The target was the Antitoxin Xre/MbcA/ParS-like toxin-binding domain-containing protein from Marinobacter.

Target sequence: MDNDKDRVIRSVAEELGVAGDKLVEIASSNRYPGEDVAQLFQELRHSMIAAIGDDRENLAHWLETPNEALKGRPIDQLTSVQGFQHVIEYLDIASFKWR

Starting minibinder sequence: SMEDIEMAQKVMDMLMESPNDPEVLREAIRIIEEYLEEHEIPNEEAKRVLKEVLEKLKEAKRRGASKKELKRVFRDVRGSLLDIIVIVAKAMMQ

Predicted complex (target, then binder):
């Protein structure tokens, strides 16, 4: 039973200001070969907070607003391993404000 | 260039620290206008996005945007500045 994974994904959604059912539905409706989906969402949360800050309205707005580098809404990329990778790469680049 | 990234980071940090302050709006406009006047931005996509950022900020100033309106404008502009950082950084890797 994956209650713990769903719980993790809902916790991520709460911290990112999006509906928990939305992220669980994305995770269950798509395939992520070779990956632990809950870990992918935890990495996403960590990377988003590092790049954007922890304000839920700002986090949700970023996920739901089309952006130029991703050629669309970041949340729409979370439907595949490749899409997750593109979003996390974006955030890793953005958050390394060049230390 | 790294200067392009540093400018975008500076403005983004200002807007994060003061998410609806009209004085920060004016300062952000000044910084961006000065930057565009004094620097050539080689990446055309980043330049276009920066000019769009400037026009959004100037329009908000012209209409005397409320603090609520500024919060929304600053949120949008912060996202665009993040895009500029990523666009320029990726171009430098090529």
């Amino acid at each position: 039973m994956d209650n713990d994974k769903d719980r993790v994904i809902r916790s991520v959604a709460e911290e990112l200001g999006v509906a928990g059912d939305k992220l669980v539905e994305i995770a269950s409706s798509n395939r992520y070969p070779g990956e632990d989906v809950a870990q992918l969402f935890q990495e996403l949360r960590h990377s988003m907070i590092a790049a954007i800050g922890d304000d839920r309205e700002n986090l949700a707005h970023w996920l739901e607003t089309p952006n130029e580098a991703l050629k669309g809404r970041p949340i729409d990329q979370l439907t595949s391993v490749q899409g997750f990778q593109h979003v996390i790469e974006y955030l890793d680049i953005a958050s390394f404000k060049w230390r | 260039s790294m200067e392009d990234i540093e400018m975008a980071q500076k403005v983004m940090d200002m807007l994060m620290e003061s998410p609806n302050d009209p004085e920060v709006l004016r300062e952000a406009i000044r910084i961006i206008e000065e930057y565009l006047e004094e620097h050539e931005i080689p990446n055309e996509e980043a330049k276009r996005v920066l000019k769009e950022v400037l026009e959004k900020l100037k329009e908000a100033k012209r209409r005397g945007a409320s603090k609520k309106e500024l919060k929304r404008v600053f949120r949008d502009v912060r996202g665009s500045l993040l895009d500029i950082i990523v666009i320029v950084a990726k171009a430098m890797m090529q």

Every structure and binding outcome here is a prediction drawn from a modelled interface, and none was measured.

The first design carried R48Y, in helix 3 of the binder, and the mutation was predicted to be neutral. The arginine had formed a salt bridge with target E68, whereas the tyrosine found no lasting partner. That charge pair therefore seemed dispensable. The starting sequence remained the reference, the best design so far, against which the next was judged.

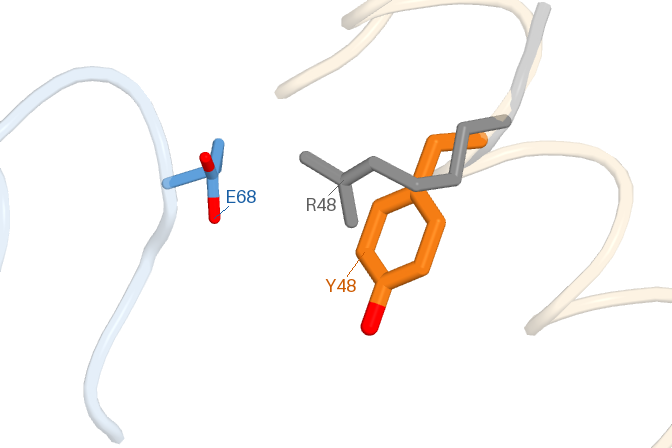
R48Y beside target E68, with the old side chain in gray, the new one in orange and the target in blue. Throughout, dashed lines are the polar contacts of just the one model drawn; the text goes by what most predictions agree on, which may be fewer bonds.

I87N, in helix 4, was predicted to be severely damaging. The isoleucine had rested against target E68, and with asparagine the binder could no longer be placed reliably. Even a glutamate offers nonpolar surface along its stem, so a polar amide may have been a poor substitute for the hydrocarbon lying there.

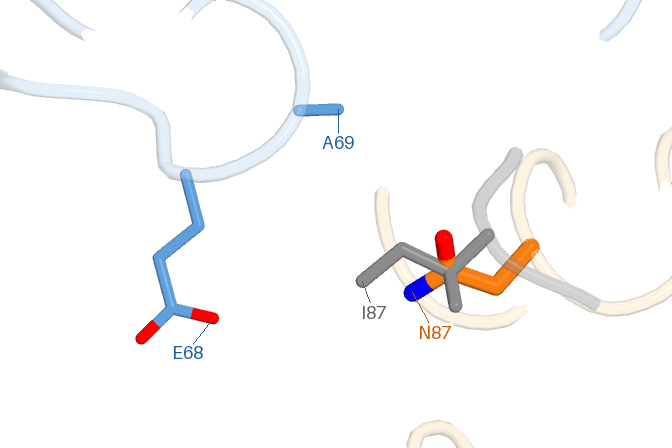
I87N with target E68 and A69.

M12H, in helix 1, was favored by the calculation. Methionine had made no consistent contact, while histidine just grazed target A51. Elsewhere, binder K90 gained a salt bridge with target E89. So light a touch hardly explained the gain, and the effect may have been indirect. This design became the reference.

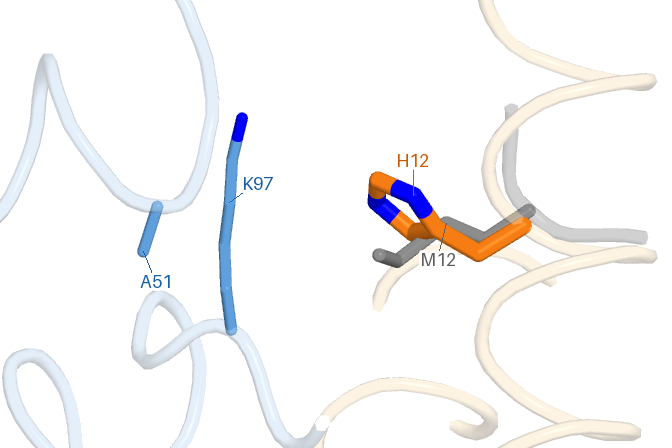
M12H near target A51 and K97.

With D83H, in helix 4, the modelled interaction became far weaker. The aspartate had nestled against target N67, E68 and Y90, hydrogen bonding to Y90 and to the backbone of E68 and A69. Histidine left the binder without a dependable placement. A short carboxylate is well suited to accepting hydrogen bonds from a loop backbone, and the ring probably could not reproduce that geometry.

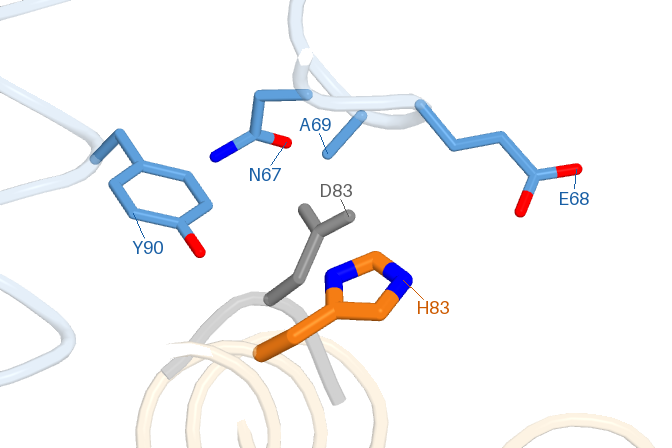
D83H among target N67, E68, A69 and Y90.

D83L and I85W, combined in helix 4, were predicted to be strongly deleterious. Leucine could not supply the side-chain hydrogen bonds of binder D83, and tryptophan added bulk where isoleucine had only brushed target I93, A94 and W98. No trustworthy arrangement of the complex emerged. Losing the polar group at 83 was a plausible cause, but the two mutations were not tested separately.

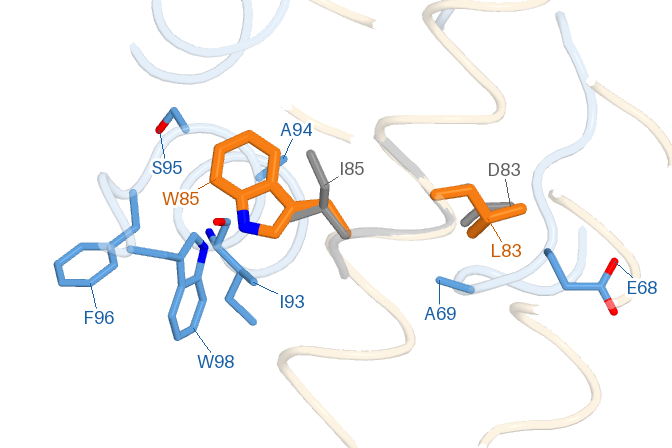
D83L and I85W laid onto the earlier design's pose, near target E68, A69, I93, A94 and W98.

Another helix 4 pair, G79M and I85R, was predicted to be tolerated, with no net gain. Glycine had scarcely reached target Y90, whereas methionine lay against target H61, W62 and T65. Arginine replaced the glancing contacts of binder I85 with a hydrogen bond to the backbone of target A94. Meanwhile, binder V49 left target E68 and binder R75 lost its hydrogen bond to target N58. Gains and losses may have cancelled, and neither mutation was kept.

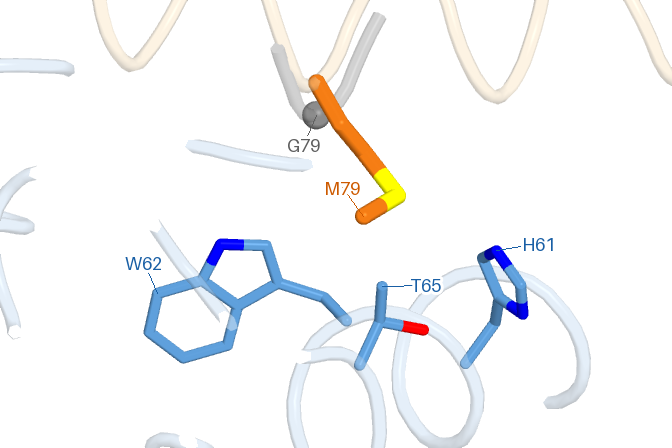
G79M with target H61, W62 and T65.

V86W, in helix 4, was heavily disfavored by the calculation. Valine had fitted among target A69, Y90, I93 and A94. Tryptophan kept all of these but A94, while binder E45, R48 and V49 lost contacts with target E68. This suggested that the large ring did not fit the site and shifted the binder enough to disturb helix 3.

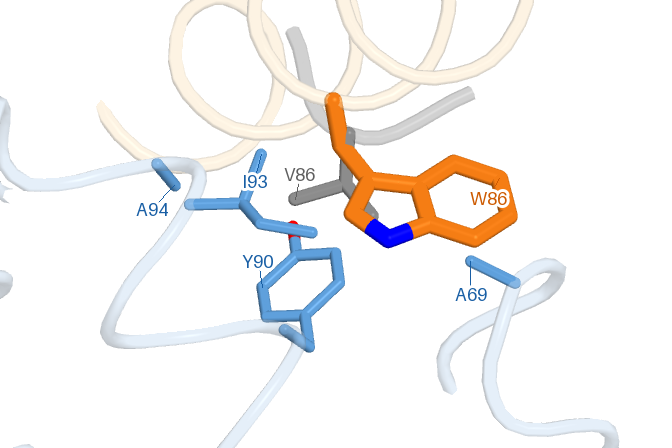
V86W among target A69, Y90, I93 and A94.

E6K in helix 1 and E45R in helix 3 were together predicted to be beneficial. Binder E6 had hardly met target R99, but lysine lay along it and hydrogen bonded to its backbone. Binder E45 had put a negative charge beside target E68, whereas arginine made a salt bridge with that residue and a hydrogen bond to its backbone. Relief of repulsion and a better hold on the target's tail could each have helped. Both mutations entered the reference.

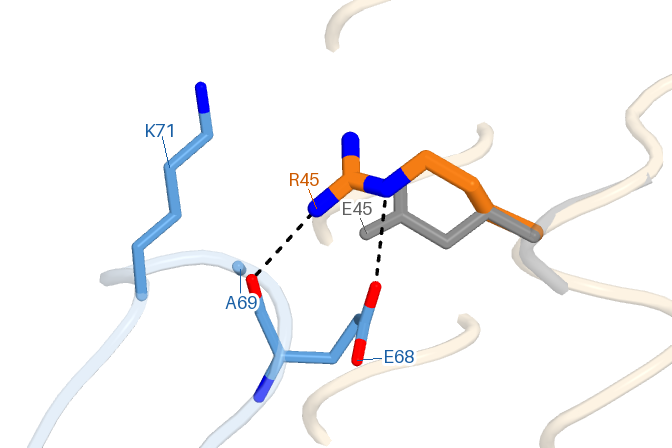
E45R beside target E68, A69 and K71.

Q9R, in helix 1, weakened the modelled interaction. Glutamine had hydrogen bonded to the backbone of target F96. Arginine leaned on F96 and bonded to the backbone of target A94 instead. The contacts alone did not explain the loss, though a charged group can be costly to draw out of water without an opposite charge to meet it.

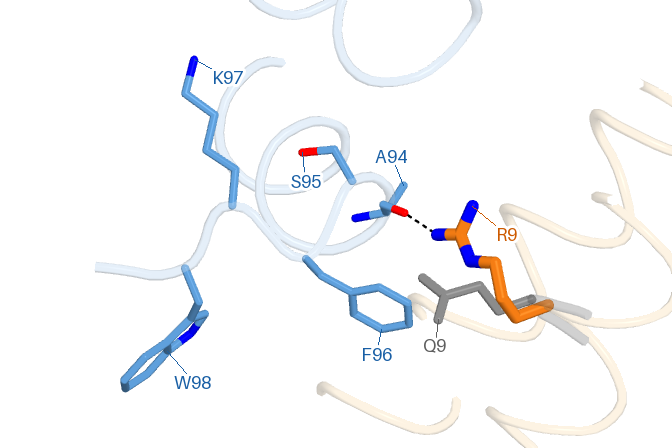
Q9R alongside target residues A94 through W98.

R45Q, in helix 3, was predicted to be neutral. Glutamine replaced the arginine's salt bridge and backbone hydrogen bond with a simple hydrogen bond to target E68, and binder R75 regained a salt bridge with target E57. A positive charge at 45 thus appeared unnecessary. If this position had contributed to the earlier gain, removing the glutamate may have been what mattered. The reference kept R45.

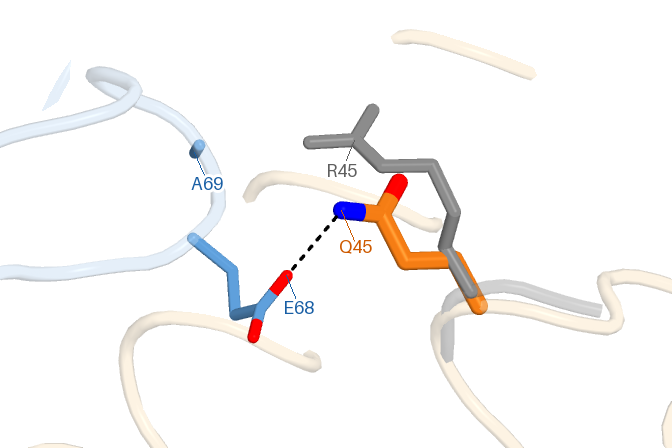
R45Q with target E68 and A69.

For I85Y, in helix 4, the predicted effect was deleterious. Tyrosine settled against target I93, A94 and K97, where isoleucine had made only faint contact. However, binder M2 and I5 came away from target W98, and binder K6 lost its hydrogen bond to the backbone of target R99. Closer packing here apparently came at the expense of helix 1.

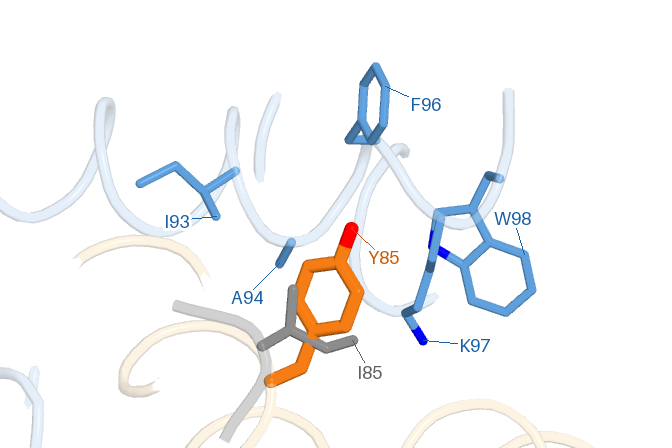
I85Y near target I93, A94, K97 and W98.

K6W in helix 1, paired with D83W in helix 4, was disfavored by the calculation. At position 6, tryptophan lay against target W98 and R99, and the backbone hydrogen bond moved from R99 to W98. At 83, it merely skimmed target N67, E68, A69 and Y90, without the aspartate's hydrogen bonds. Helix 3 also lost contacts with target E68. The disruption pointed toward position 83, although the design could not isolate it.

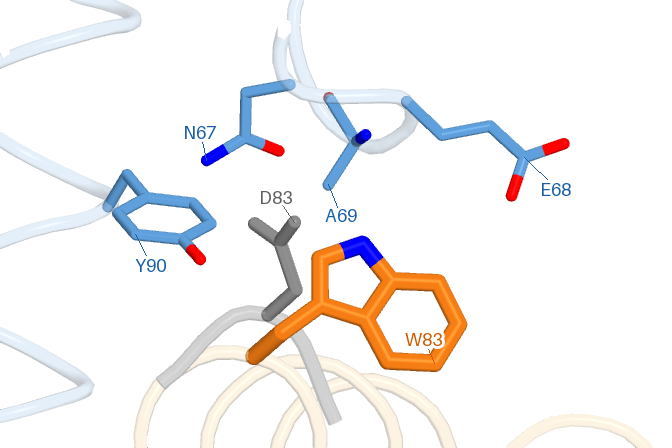
D83W with target N67, E68, A69 and Y90.

D83Y, a single mutation in helix 4, was predicted to be damaging. Tyrosine rested on target E68 and A69 but gave up the hydrogen bonds to the E68 backbone and to target Y90. Binder R45, V49 and L82 lost contacts too. Aromatic packing seemed unable to replace the polar network, though size alone could not explain why the smaller histidine had suffered more.

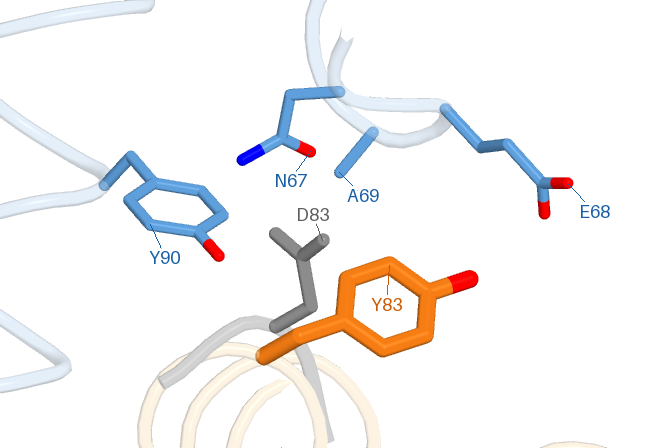
D83Y beside target N67, E68, A69 and Y90.

When I5M in helix 1 was combined with R75S in helix 4, the modelled interaction got weaker. Methionine contacted target W98 just as isoleucine had. Serine hydrogen bonded to target N58 but lacked the long arginine's packing against target N58 and H61. Binder Q9 also lost its hydrogen bond to the backbone of target F96. Reduced coverage of the target helix was one possible cause, but either mutation could have been responsible.

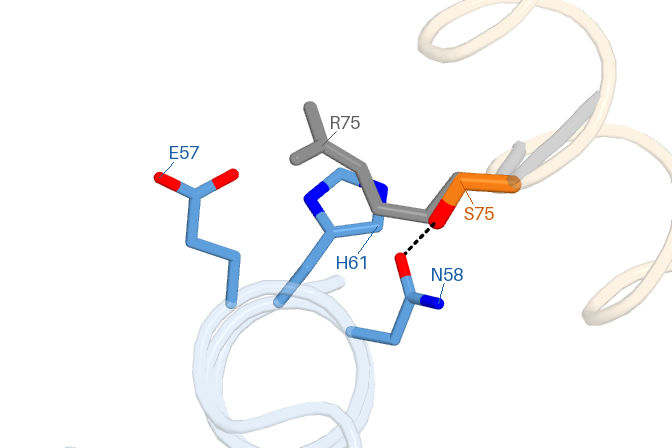
R75S near target E57, N58 and H61.

D76H, in helix 4, was predicted to be tolerated. The aspartate's hydrogen bond to target H61 gave way to packing between the two histidines. Binder R75 gained contacts with target E57 and N58, while binder L82 and D83 lost packing against target Y90. The exchange looked roughly even, and the reference retained D76.

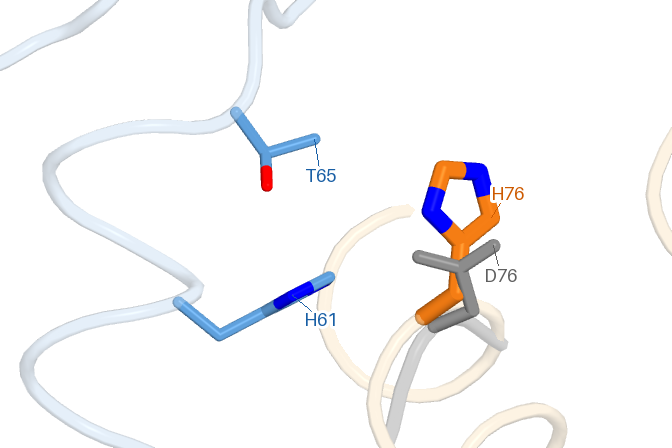
D76H with target H61 and T65.

V86F, in helix 4, was predicted to be deleterious. Like tryptophan, phenylalanine kept the valine's contacts with target A69, Y90 and I93 but lost A94. Its binder neighbor I87 also parted from target E68 and A69. Both aromatic replacements were consistent with a site sized for a compact side chain, with the larger ring costing more.

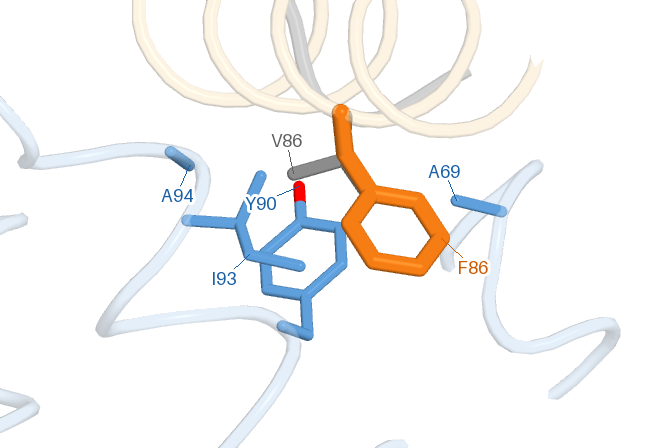
V86F among target A69, Y90, I93 and A94.

G79N, in helix 4, was predicted to be advantageous. Glycine had only grazed target Y90, whereas asparagine reached target W62 and left the other contacts intact. A modest side chain probably filled spare room without disturbing its neighbors. Methionine had also reached W62 without a net gain, but alongside I85R and with losses elsewhere. G79N was carried into the reference.

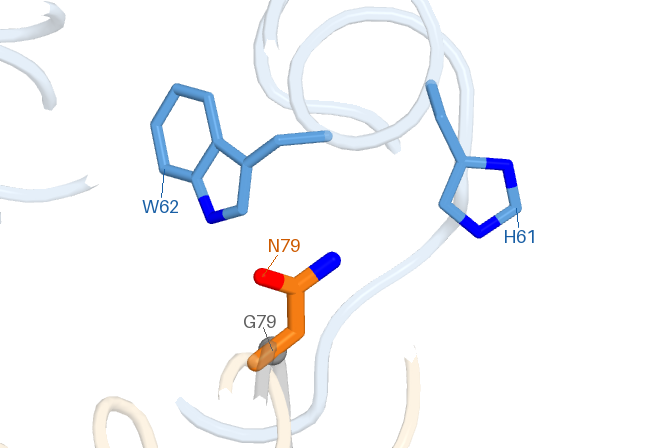
G79N beside target H61 and W62.

H12M, which restored the starting residue in helix 1, made the modelled interaction weaker. The faint contact with target A51 disappeared, binder L82 left target A94, and binder R75 traded its hydrogen bond to target H61 for bonds to target E57 and N58. Histidine had now been preferred in both directions, although the contacts still offered no clear reason. It stayed in the reference.

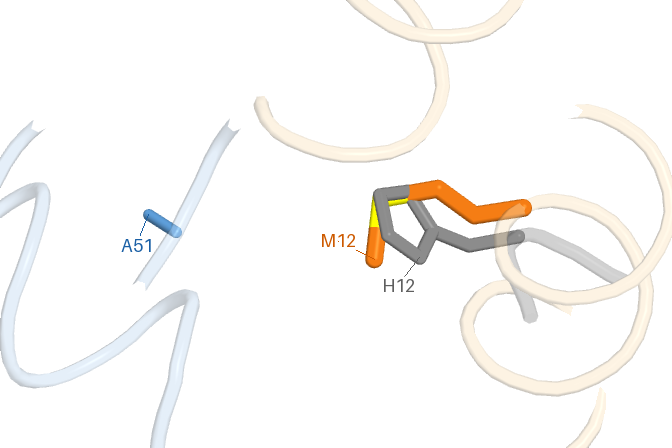
H12M near target A51.

D83N, in helix 4, was predicted to be neutral. Asparagine preserved the hydrogen bonding to target Y90 and bonded to target N67 in place of the E68 backbone, while binder V86 and I87 lost some packing against that loop. Since asparagine is close to aspartate in shape but uncharged, compact size and hydrogen bonding seemed to matter more here than charge. The reference was left unchanged.

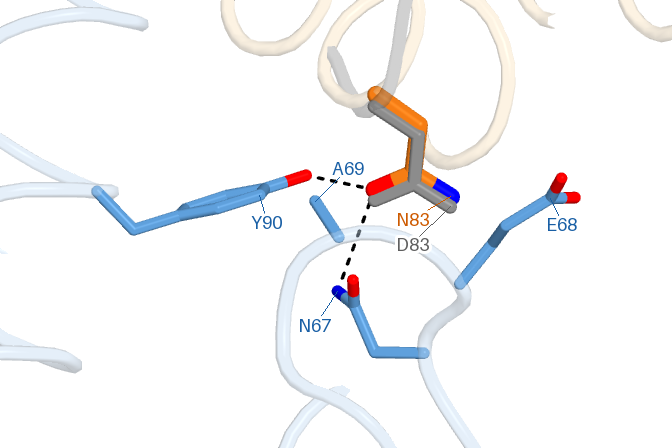
D83N with target N67, E68, A69 and Y90.

The best design overall carried E6K, M12H, E45R and G79N. Its interface was modelled with confidence, and its predicted interaction was far stronger than that of the starting design.

Final sequence: SMEDIKMAQKVHDMLMESPNDPEVLREAIRIIEEYLEEHEIPNERAKRVLKEVLEKLKEAKRRGASKKELKRVFRDVRNSLLDIIVIVAKAMMQ

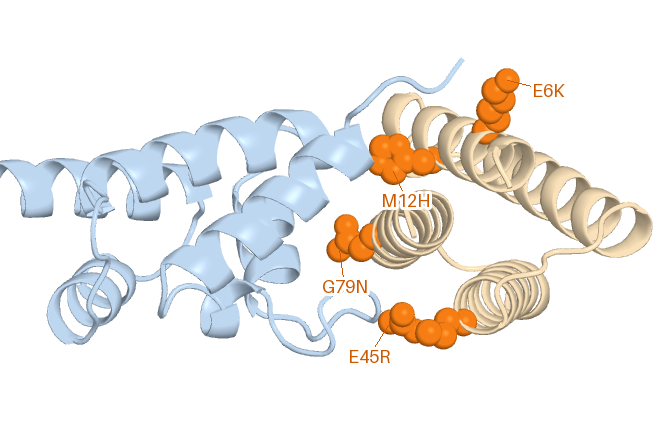
The final complex, with the target in pale blue, the binder in pale orange and the side chains that differ from the start as orange spheres.

Taken together, the predictions favored a binder anchored by positions 83, 86 and 87 of helix 4. Position 83 called for a short polar side chain, aspartate or asparagine, able to hydrogen bond to both target Y90 and the target loop from N67 to A69. Position 86 suited a compact hydrophobic residue, valine, among target A69, Y90, I93 and A94. At 87, nonpolar isoleucine against the same loop was much preferred to asparagine.

Around that core, the calculation favored asparagine at binder position 79, against target W62, and histidine at 12. It also favored lysine at 6, on target R99, together with arginine at 45, beside target E68, where glutamine served about as well. Binder I5 and Q9 lay against target W98 and binder R75 against target N58 and H61, and the designs that altered them were disfavored. Positions 48 and 76 each accepted the one substitute tried.

The predictions argued against aromatic rings at binder positions 83, 85 and 86, against arginine at 9, and possibly against a negative charge at 45. Larger side chains often made contacts of their own while others were lost, so the favored choice was a residue that fitted the available space and left helices 1, 3 and 4 engaged together.